# An antibody against a dodecin domain, mutation by mutation

Our target was a dodecin domain-containing protein, possibly just one domain of it. The site lay across its β-strands and part of a neighboring helix, and our binder was an antibody Fv.

The target sequence: MSVLKVIEVLANSDKSWEDAAQTAVEQASKSVKNIRSVYINEQSATVKDGKMDNYRVNVKITFEVK

The starting antibody: VH: QVQLVQSGAEVKKPGASVKVSCKASGYSDTHANINWMRQAPGQGLEWMGWIDPINRFATYADKFQGRVTFTLDTSISTAYMELSRLRSDDTAVYYCARRGDPDDSGSFSLDIWGQGTLVTVSS VL: DVVMTQSPLSLPVTLGQPASISCRSSQSLLDPDGDNLLHWYLQKPGQSPQLLIYLASNRFSGVPDRFSGSGSGTDFTLKISRVEAEDVGVYYCMQSLKTRRTFGQGTKLEIK

Here is the predicted structure of the unmutated complex.
């Protein structure tokens, strides 16, 4: 029997929200095994000189404990 | 036993900075998401922000943006909060708290709190 | 920011009697998994806050069963079935739906 667990991770990227979420998954995989899904809870970005600068996400990562 | 032990009380003058430490014991810090709160005398709890240990990325409440910095030293399982350009209305007890372990308490809660650090700002 | 509103702000209670504290959020705290991201804390006099209830209704380890939480969406209640002297303090609700956590104003429970 397996159990699904959720952790909350903040991440950022200078490229995009998608890259920020990918970064979160990659970094989380160093600490937890069997990641099954990522849910983007929030997206935001800093703005500098009228342009979006740094993309930020709050994600919830679901993983399986066997 | 999991504990968060904070540094001792501080007295500061307006315009100075303070750095409060929060040392974790009894668990690995690889998942230690540390939140910082404060409580002015006779007032309620105010969330200041939190730091993600995985990415070392911090989020701050708007009120503190530009004056507060959260850092981690994972080698000694210690989180830090530094608040600069202190004003008298920064007088408060400052708390660190960790995000709850999914196994013992639901994620997203604050299950273990430090004992608090009184920072007094007076001229 | 999600605004958390508690009532009452002051709650005098006779020992052994029930107590009830309300917490209301400016938006639903229900997440996609069906969990309500609402937590209750007690700050006893001279102490740091301690977790009582997480995810609206789950008692934290070591919390007496006279404490219970209920509610969903925007309206939540903490109940104490029989108030004891050790229950004196300030009760806070906190939401964790958003990265920027927010607390209610607190409810001061005292024995009259």
């Amino acid at each position: 029997m397996s159990v699904l667990k959720v952790i909350e991770v903040l991440a950022n990227s200078d490229k995009s929200w998608e890259d920020a979420a990918q970064t979160a998954v990659e970094q989380a995989s160093k600490s937890v095994k069997n990641i099954r899904s990522v849910y983007i809870n929030e997206q935001s970005a800093t703005v500098k000189d009228g342009k979006m600068d740094n993309y930020r996400v709050n994600v919830k990562i679901t993983f399986e404990v066997k | 036993q999991v504990q968060l032990v904070q540094s001792g009380a501080e007295v500061k003058k307006p315009g100075a900075s303070v750095k409060v430490s929060c040392k974790a014991s009894g668990y690995s810090d690889t998942h230690a998401n540390i939140n910082w709160m404060r409580q002015a005398p006779g007032q309620g709890l105010e969330w200041m922000g939190w730091i993600d240990p995985i990415n070392r990325f911090a989020t701050y409440a708007d009120k503190f943006q530009g004056r507060v910095t959260f850092t981690l030293d994972t080698s000694i399982s210690t989180a830090y909060m530094e608040l600069s350009r202190l004003r008298s209305d920064d007088t408060a007890v400052y708390y660190c708290a960790r995000r709850g372990d999914p196994d013992d308490s639901g994620s997203f809660s604050l299950d273990i709190w430090g004992q608090g650090t009184l920072v007094t700002v007076s001229s | 920011d999600v605004v958390m509103t508690q009532s009452p702000l002051s709650l005098p209670v006779t020992l052994g009697q029930p107590a009830s504290i309300s917490c209301r959020s400016s938006q639903s705290l229900l997440d996609p998994d069906g969990d309500n991201l609402l937590h209750w804390y007690l700050q006893k006099p001279g102490q740091s806050p301690q977790l009582l209830i997480y995810l609206a209704s789950n008692r934290f380890s070591g919390v007496p069963d006279r404490f219970s939480g209920s509610g969903s969406g925007t309206d939540f209640t903490l109940k104490i079935s029989r108030v004891e002297a050790e229950d004196v303090g300030v009760y806070y609700c906190m939401q964790s739906l958003k990265t920027r956590r927010t607390f209610g104003q607190g409810t001061k429970l005292e024995i009259k």

All structures and binding effects here were computed, and none was measured. Residues are numbered sequentially along each chain. At each step we compared a variant with the parent sequence, the best design up to that point.

## The heavy-chain loops along the target strand

At the outset, CDR-H2 and CDR-H3 lay along the target strand from V6 to N12, while CDR-L3 reached target N41 and E42.

We began with heavy-chain H31N/F57N. Should these be adopted, the prediction ran, the target would be held about equally tightly. Position 31 grazed target S31 either way. The phenylalanine had rested on target L10, N12 and R56; asparagine gave up R56, stayed against L10, and hydrogen-bonded to N12 and the L10 backbone. Polar bonds perhaps offset lost packing. The parent stayed.

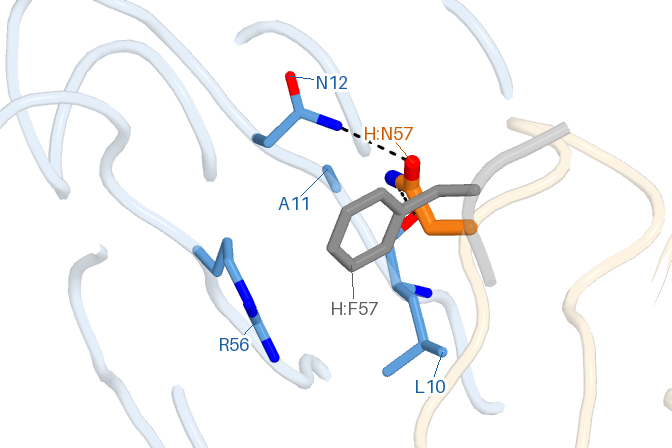
Heavy-chain F57N near target L10, N12 and R56, with the old side chain gray, the new one orange and target residues blue. Each close-up shows one of several predicted models, with close polar atoms joined by dashes; the description keeps to bonds found in a majority of the models.

Next came heavy-chain R99G/P102L/F108Q with light-chain K98G. The predicted effect on binding was strongly negative, and no reliable pose emerged. In the parent, the arginine had bonded to the target E8 backbone, the proline and phenylalanine had covered V6 through E8, and the lysine had leaned on E42. We could not single out a cause.

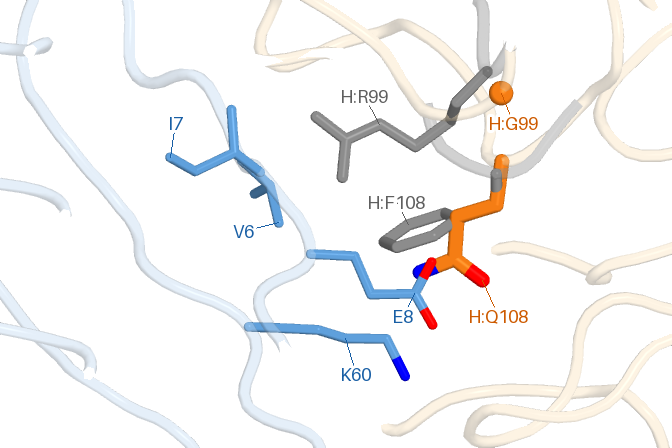
Heavy-chain F108Q and R99G, overlaid on the parent's pose near target V6, I7, E8 and K60.

As long as heavy-chain P102S was included, the antibody was expected to outbind its parent. Proline had packed against target I7, whereas serine hydrogen-bonded to the backbone of target V6. An exposed strand backbone plausibly suited a small polar partner, though freeing the loop from proline may also have helped. This became the parent sequence.

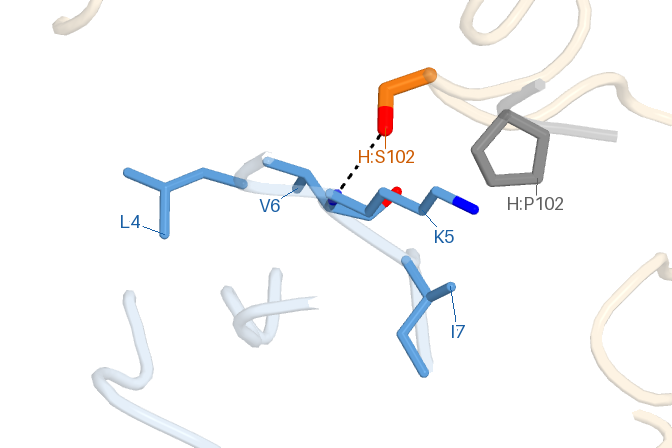
Heavy-chain P102S beside target L4, K5, V6 and I7.

## Around target E8

With heavy-chain D101G and light-chain R101K, the modelled grip on the target was about equally tight. The aspartate had only brushed target V6 and I7, so glycine sacrificed little, and lysine preserved arginine's salt bridge to target E8. Neither mutation was kept.

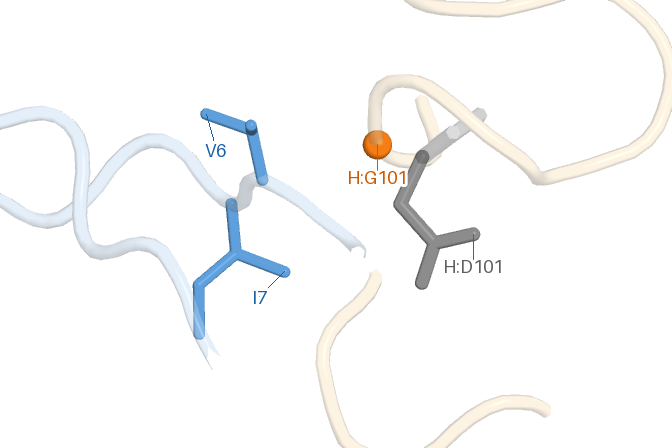
Heavy-chain D101G beside target V6 and I7.

The computed effect of heavy-chain W50K/D52I/R99H/F108Y was neutral. Lysine exchanged tryptophan's packing on target E8 and L10 for a salt bridge to E8, perhaps replacing the one lost when arginine became histidine. Isoleucine kept the packing on target V9 and L10 without aspartate's backbone bond. Tyrosine lay against target E8 and hydrogen-bonded to N41. The parent was unchanged.

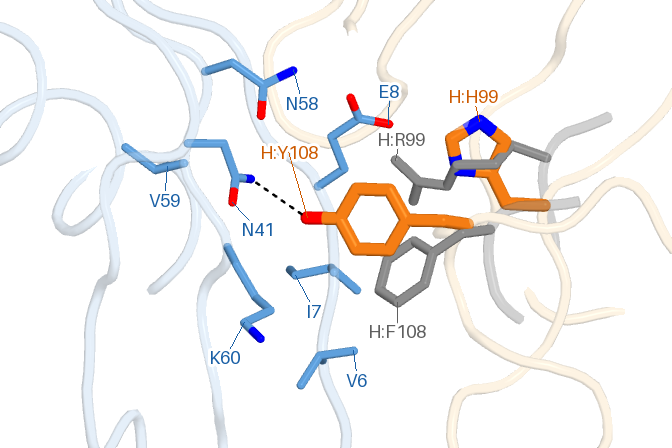
Heavy-chain F108Y and R99H among target V6, E8, N41 and K60.

Carrying heavy-chain W50R and light-chain T99N, the antibody was predicted to fall far below its parent. It could not be placed with confidence. The tryptophan had covered target E8 and L10, and the threonine had hydrogen-bonded to target E42 and N58, so either substitution could have been responsible.

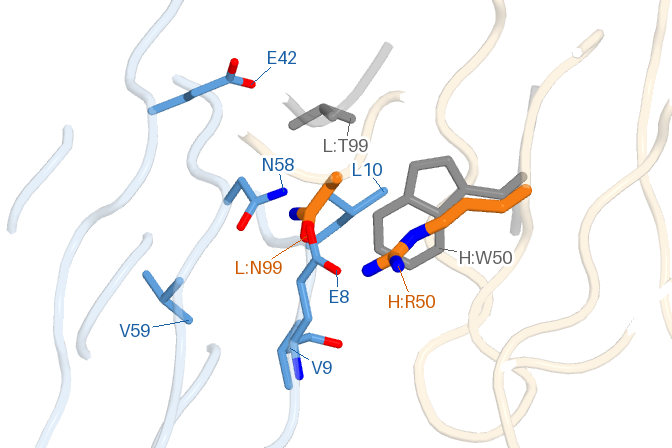
Light-chain T99N and heavy-chain W50R, overlaid on the parent's pose near target E8, L10, E42 and N58.

## The strand's ends and the neighboring helix

With heavy-chain T30E/A32S/F57E/S109A adopted, the target was predicted to be held more tightly. Only E57 among the new residues made steady contact, packing against target L10 and hydrogen-bonding to N12. Elsewhere, heavy-chain I54 gained target I7 and V9, and heavy-chain R99 took over from heavy-chain S102 at the target V6 backbone. Asparagine at 57 had also reached N12 without a net gain, so that bond alone was an uncertain explanation. All four mutations went forward.

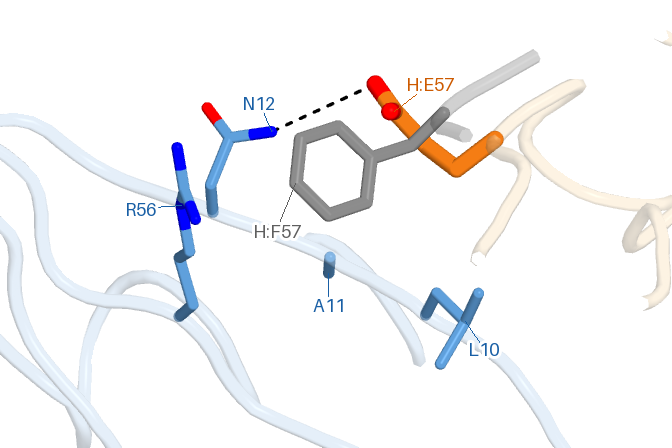
Heavy-chain F57E near target L10, A11, N12 and R56.

The effect of heavy-chain D101E on modelled binding was neutral. The longer acid still lay against target K5 and now formed a salt bridge with it, but the backbone-to-backbone bond with target V6 disappeared. The trade apparently came out even, and aspartate stayed.

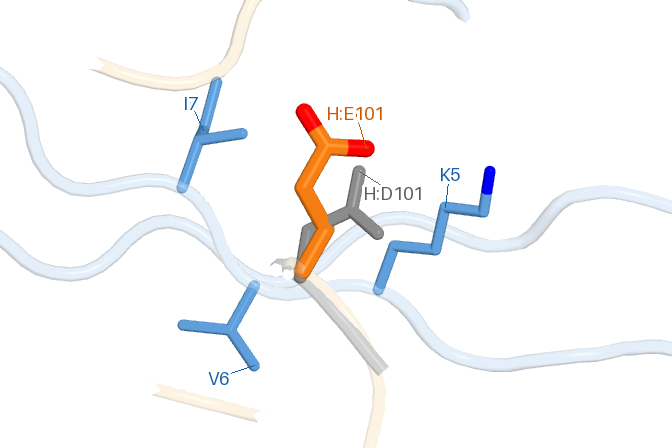
Heavy-chain D101E beside target K5, V6 and I7.

With heavy-chain I54L and light-chain R101K included, the binder was expected to underperform its parent. Isoleucine had nestled between target I7 and V9 on the strand and Q27 and A28 on the helix; leucine retained only A28. Since lysine again preserved the bridge to target E8, leucine's different branching seemed the likelier cause. Both were dropped.

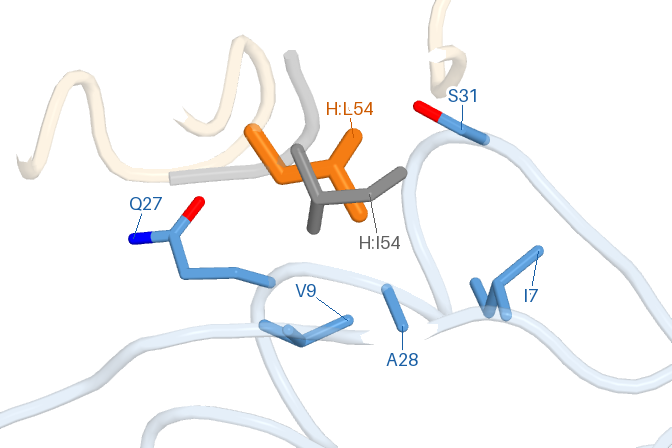
Heavy-chain I54L among target I7, V9, Q27 and A28.

Should heavy-chain S105V and light-chain D33G be adopted, the calculation said, the target would be held more tightly. Neither old residue had made steady contact; valine merely skimmed target V6, and glycine stayed clear. The gains lay elsewhere: heavy-chain D29 formed a salt bridge with target K5, while heavy-chain D104 and F108 reached target V3 and I7, respectively. The benefit may therefore have come indirectly, through loop shape. Both mutations joined the parent sequence.

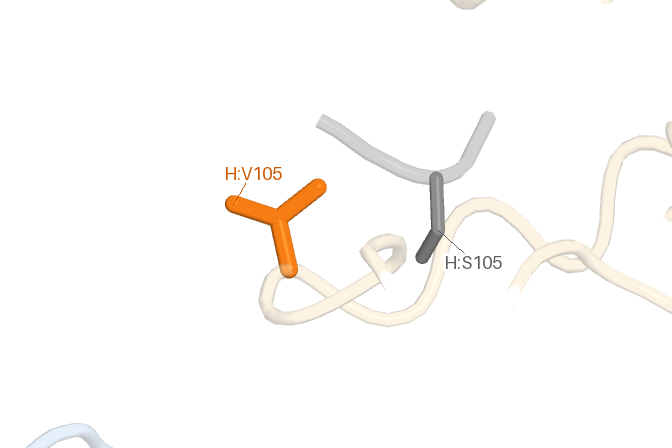
Heavy-chain S105V, with the earlier binder overlaid on the variant's pose.

Then came heavy-chain N33I/D52Q/E57F/R99Q, whose predicted effect was negative. Isoleucine added packing on target E8, and glutamine at 52 preserved aspartate's contacts. However, phenylalanine lost the bond to target N12, and glutamine at 99 bonded to target E8 instead of the V6 backbone. Heavy-chain D29 also lost its salt bridge, and heavy-chain I54 its strand packing. These losses may have added up, and the parent stood.

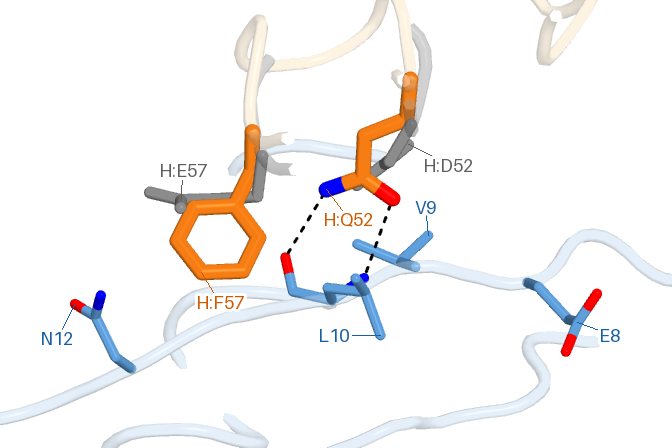
Heavy-chain D52Q and E57F along target E8, V9, L10 and N12.

As long as it carried heavy-chain N33S/D104L, the antibody was computed to trail its parent. Serine lost a glancing contact with target E8, and leucine rested on target V3 as aspartate had. The contacts did not explain the decline, and neither mutation was retained.

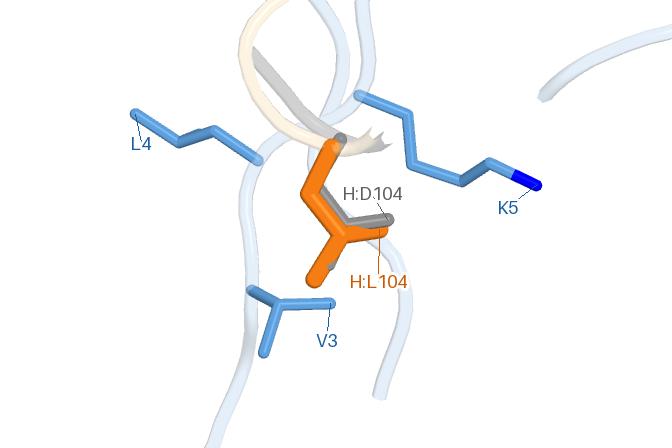
Heavy-chain D104L beside target V3, L4 and K5.

## CDR-L3 and CDR-H3 across the sheet

With light-chain T99N alone, the target was expected to be held far more weakly. No trustworthy pose remained. Threonine had hydrogen-bonded to target E42 and N58, with its own backbone also engaging E42. Asparagine can form hydrogen bonds too, so threonine's compact shape and hydroxyl placement probably mattered. This discarded mutation could also have accounted for the earlier drop alongside heavy-chain W50R.

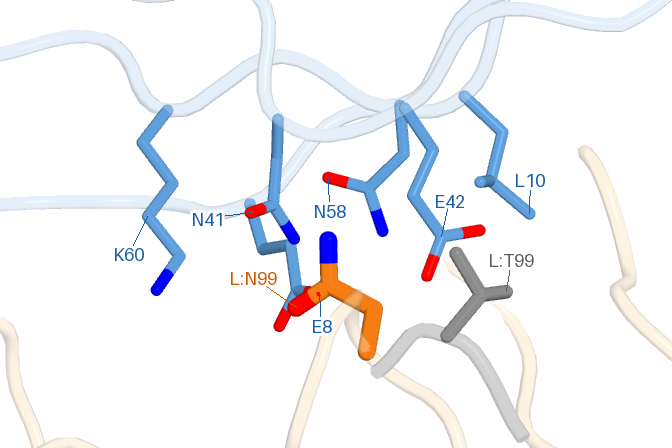
Light-chain T99N, overlaid on the parent's pose near target N41, E42 and N58.

The modelled effect of heavy-chain R99S/F108L was negative. Serine lost arginine's bond to the target V6 backbone. Phenylalanine had spread across target V6, I7, E8 and K60, whereas leucine reached only E8. The bridge from heavy-chain D29 to target K5 vanished too, and we kept the parent.

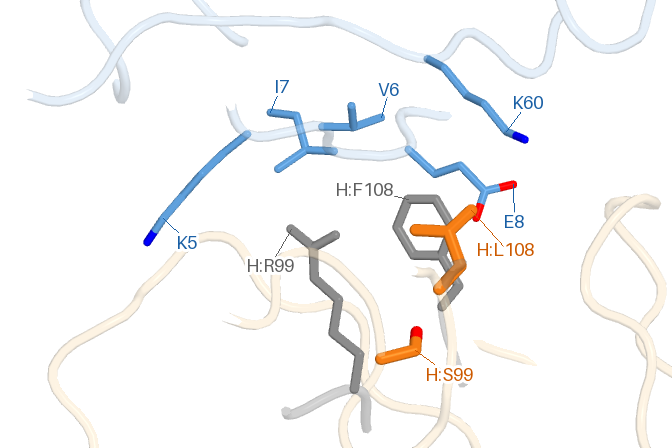
Heavy-chain F108L and R99S near target K5, V6, I7, E8 and K60.

With only heavy-chain F108L included, the binder was predicted to underperform the parent. Packing again shrank to target E8, and the bridge to target K5 again broke. Leucine was thus costly by itself and was set aside. Since tyrosine had been tolerated in an earlier combination, this patch seemed to prefer a broad aromatic ring.

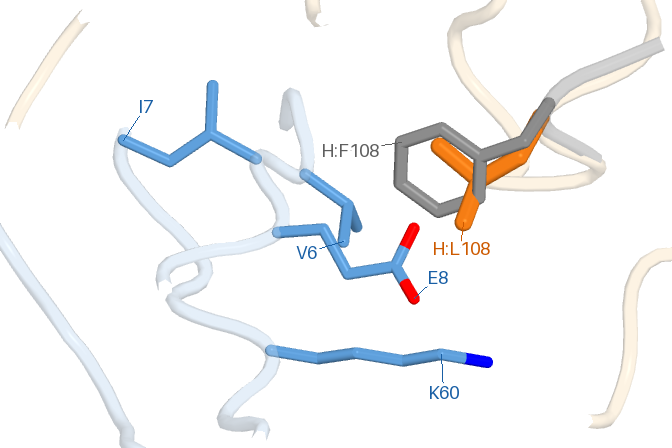
Heavy-chain F108L beside target V6, I7, E8 and K60.

Under heavy-chain D29Q/F108K, the computed hold on the target was far weaker, and the pose was uncertain. Glutamine removed the charge that had paired with target K5. Lysine removed the ring and may have put a positive charge near target K60. Either could have hurt, and neither went forward.

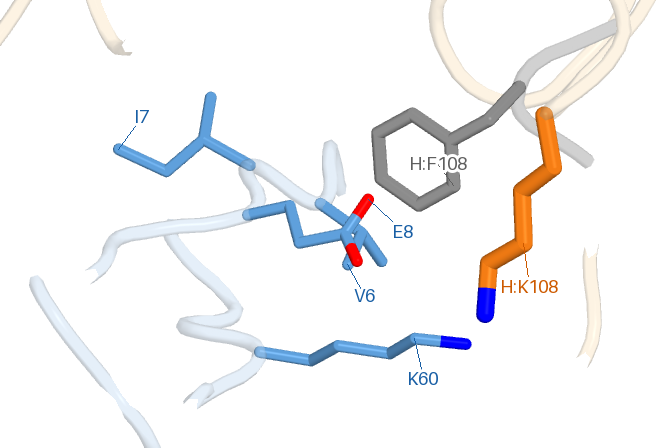
Heavy-chain F108K, overlaid on the parent's pose near target V6, I7, E8 and K60.

For heavy-chain N33Y/I54P/N55W with light-chain T99L, the predicted effect was strongly negative, leaving no dependable pose. Heavy-chain N33 had only grazed target E8, but I54 had packed between strand and helix, and N55 had bonded to the target L10 backbone. Leucine also lacked threonine's hydroxyl for target E42 and N58. That fitted the earlier sensitivity of light-chain T99, though this step isolated nothing. The parent remained.

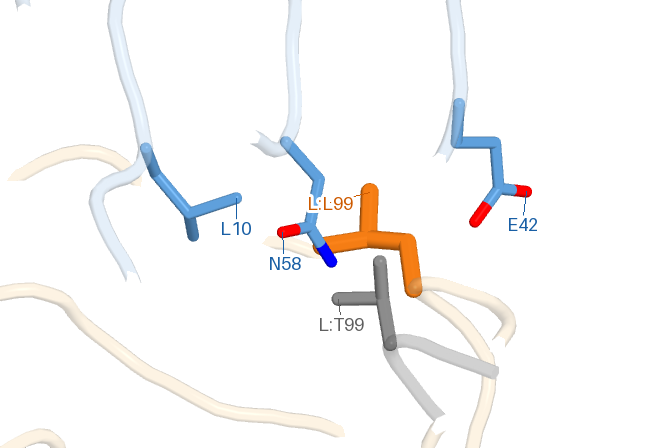
Light-chain T99L near target L10, E42 and N58.

## The whole interface

The best design carried heavy-chain T30E/A32S/F57E/P102S/S105V/S109A and light-chain D33G. It was predicted to bind far better than the start, with moderate confidence in its modelled interface.

Its sequence: VH: QVQLVQSGAEVKKPGASVKVSCKASGYSDEHSNINWMRQAPGQGLEWMGWIDPINREATYADKFQGRVTFTLDTSISTAYMELSRLRSDDTAVYYCARRGDSDDVGSFALDIWGQGTLVTVSS VL: DVVMTQSPLSLPVTLGQPASISCRSSQSLLDPGGDNLLHWYLQKPGQSPQLLIYLASNRFSGVPDRFSGSGSGTDFTLKISRVEAEDVGVYYCMQSLKTRRTFGQGTKLEIK

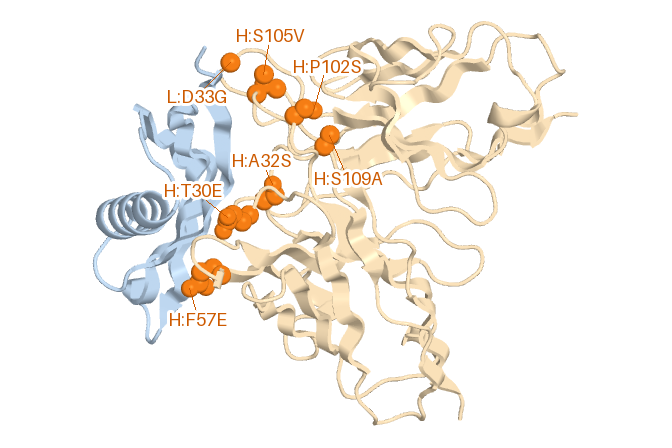
The final complex, with the target pale blue, the antibody pale orange and side chains that differ from the start as orange spheres.

So what did this target want? Most clearly, the predictions favored threonine at light-chain 99, bonding to target E42 and N58, and an aromatic ring at heavy-chain 108, covering target V6 through E8 and K60. They also preferred serine to proline at heavy-chain 102.

On less direct evidence, they favored isoleucine at heavy-chain 54 between strand and helix, an acid at heavy-chain 29 facing target K5, and a positive side chain at light-chain 101 facing target E8. Heavy-chain D52, N55 and R99 supplied polar partners for the strand's backbone, while heavy-chain W50 and E57 covered target L10.

The predictions argued against asparagine at light-chain 99, leucine at heavy-chain 108 and, more tentatively, lysine there or a reshaped side chain at heavy-chain 54. They favored keeping these central contacts intact and adjusting the loop residues around them.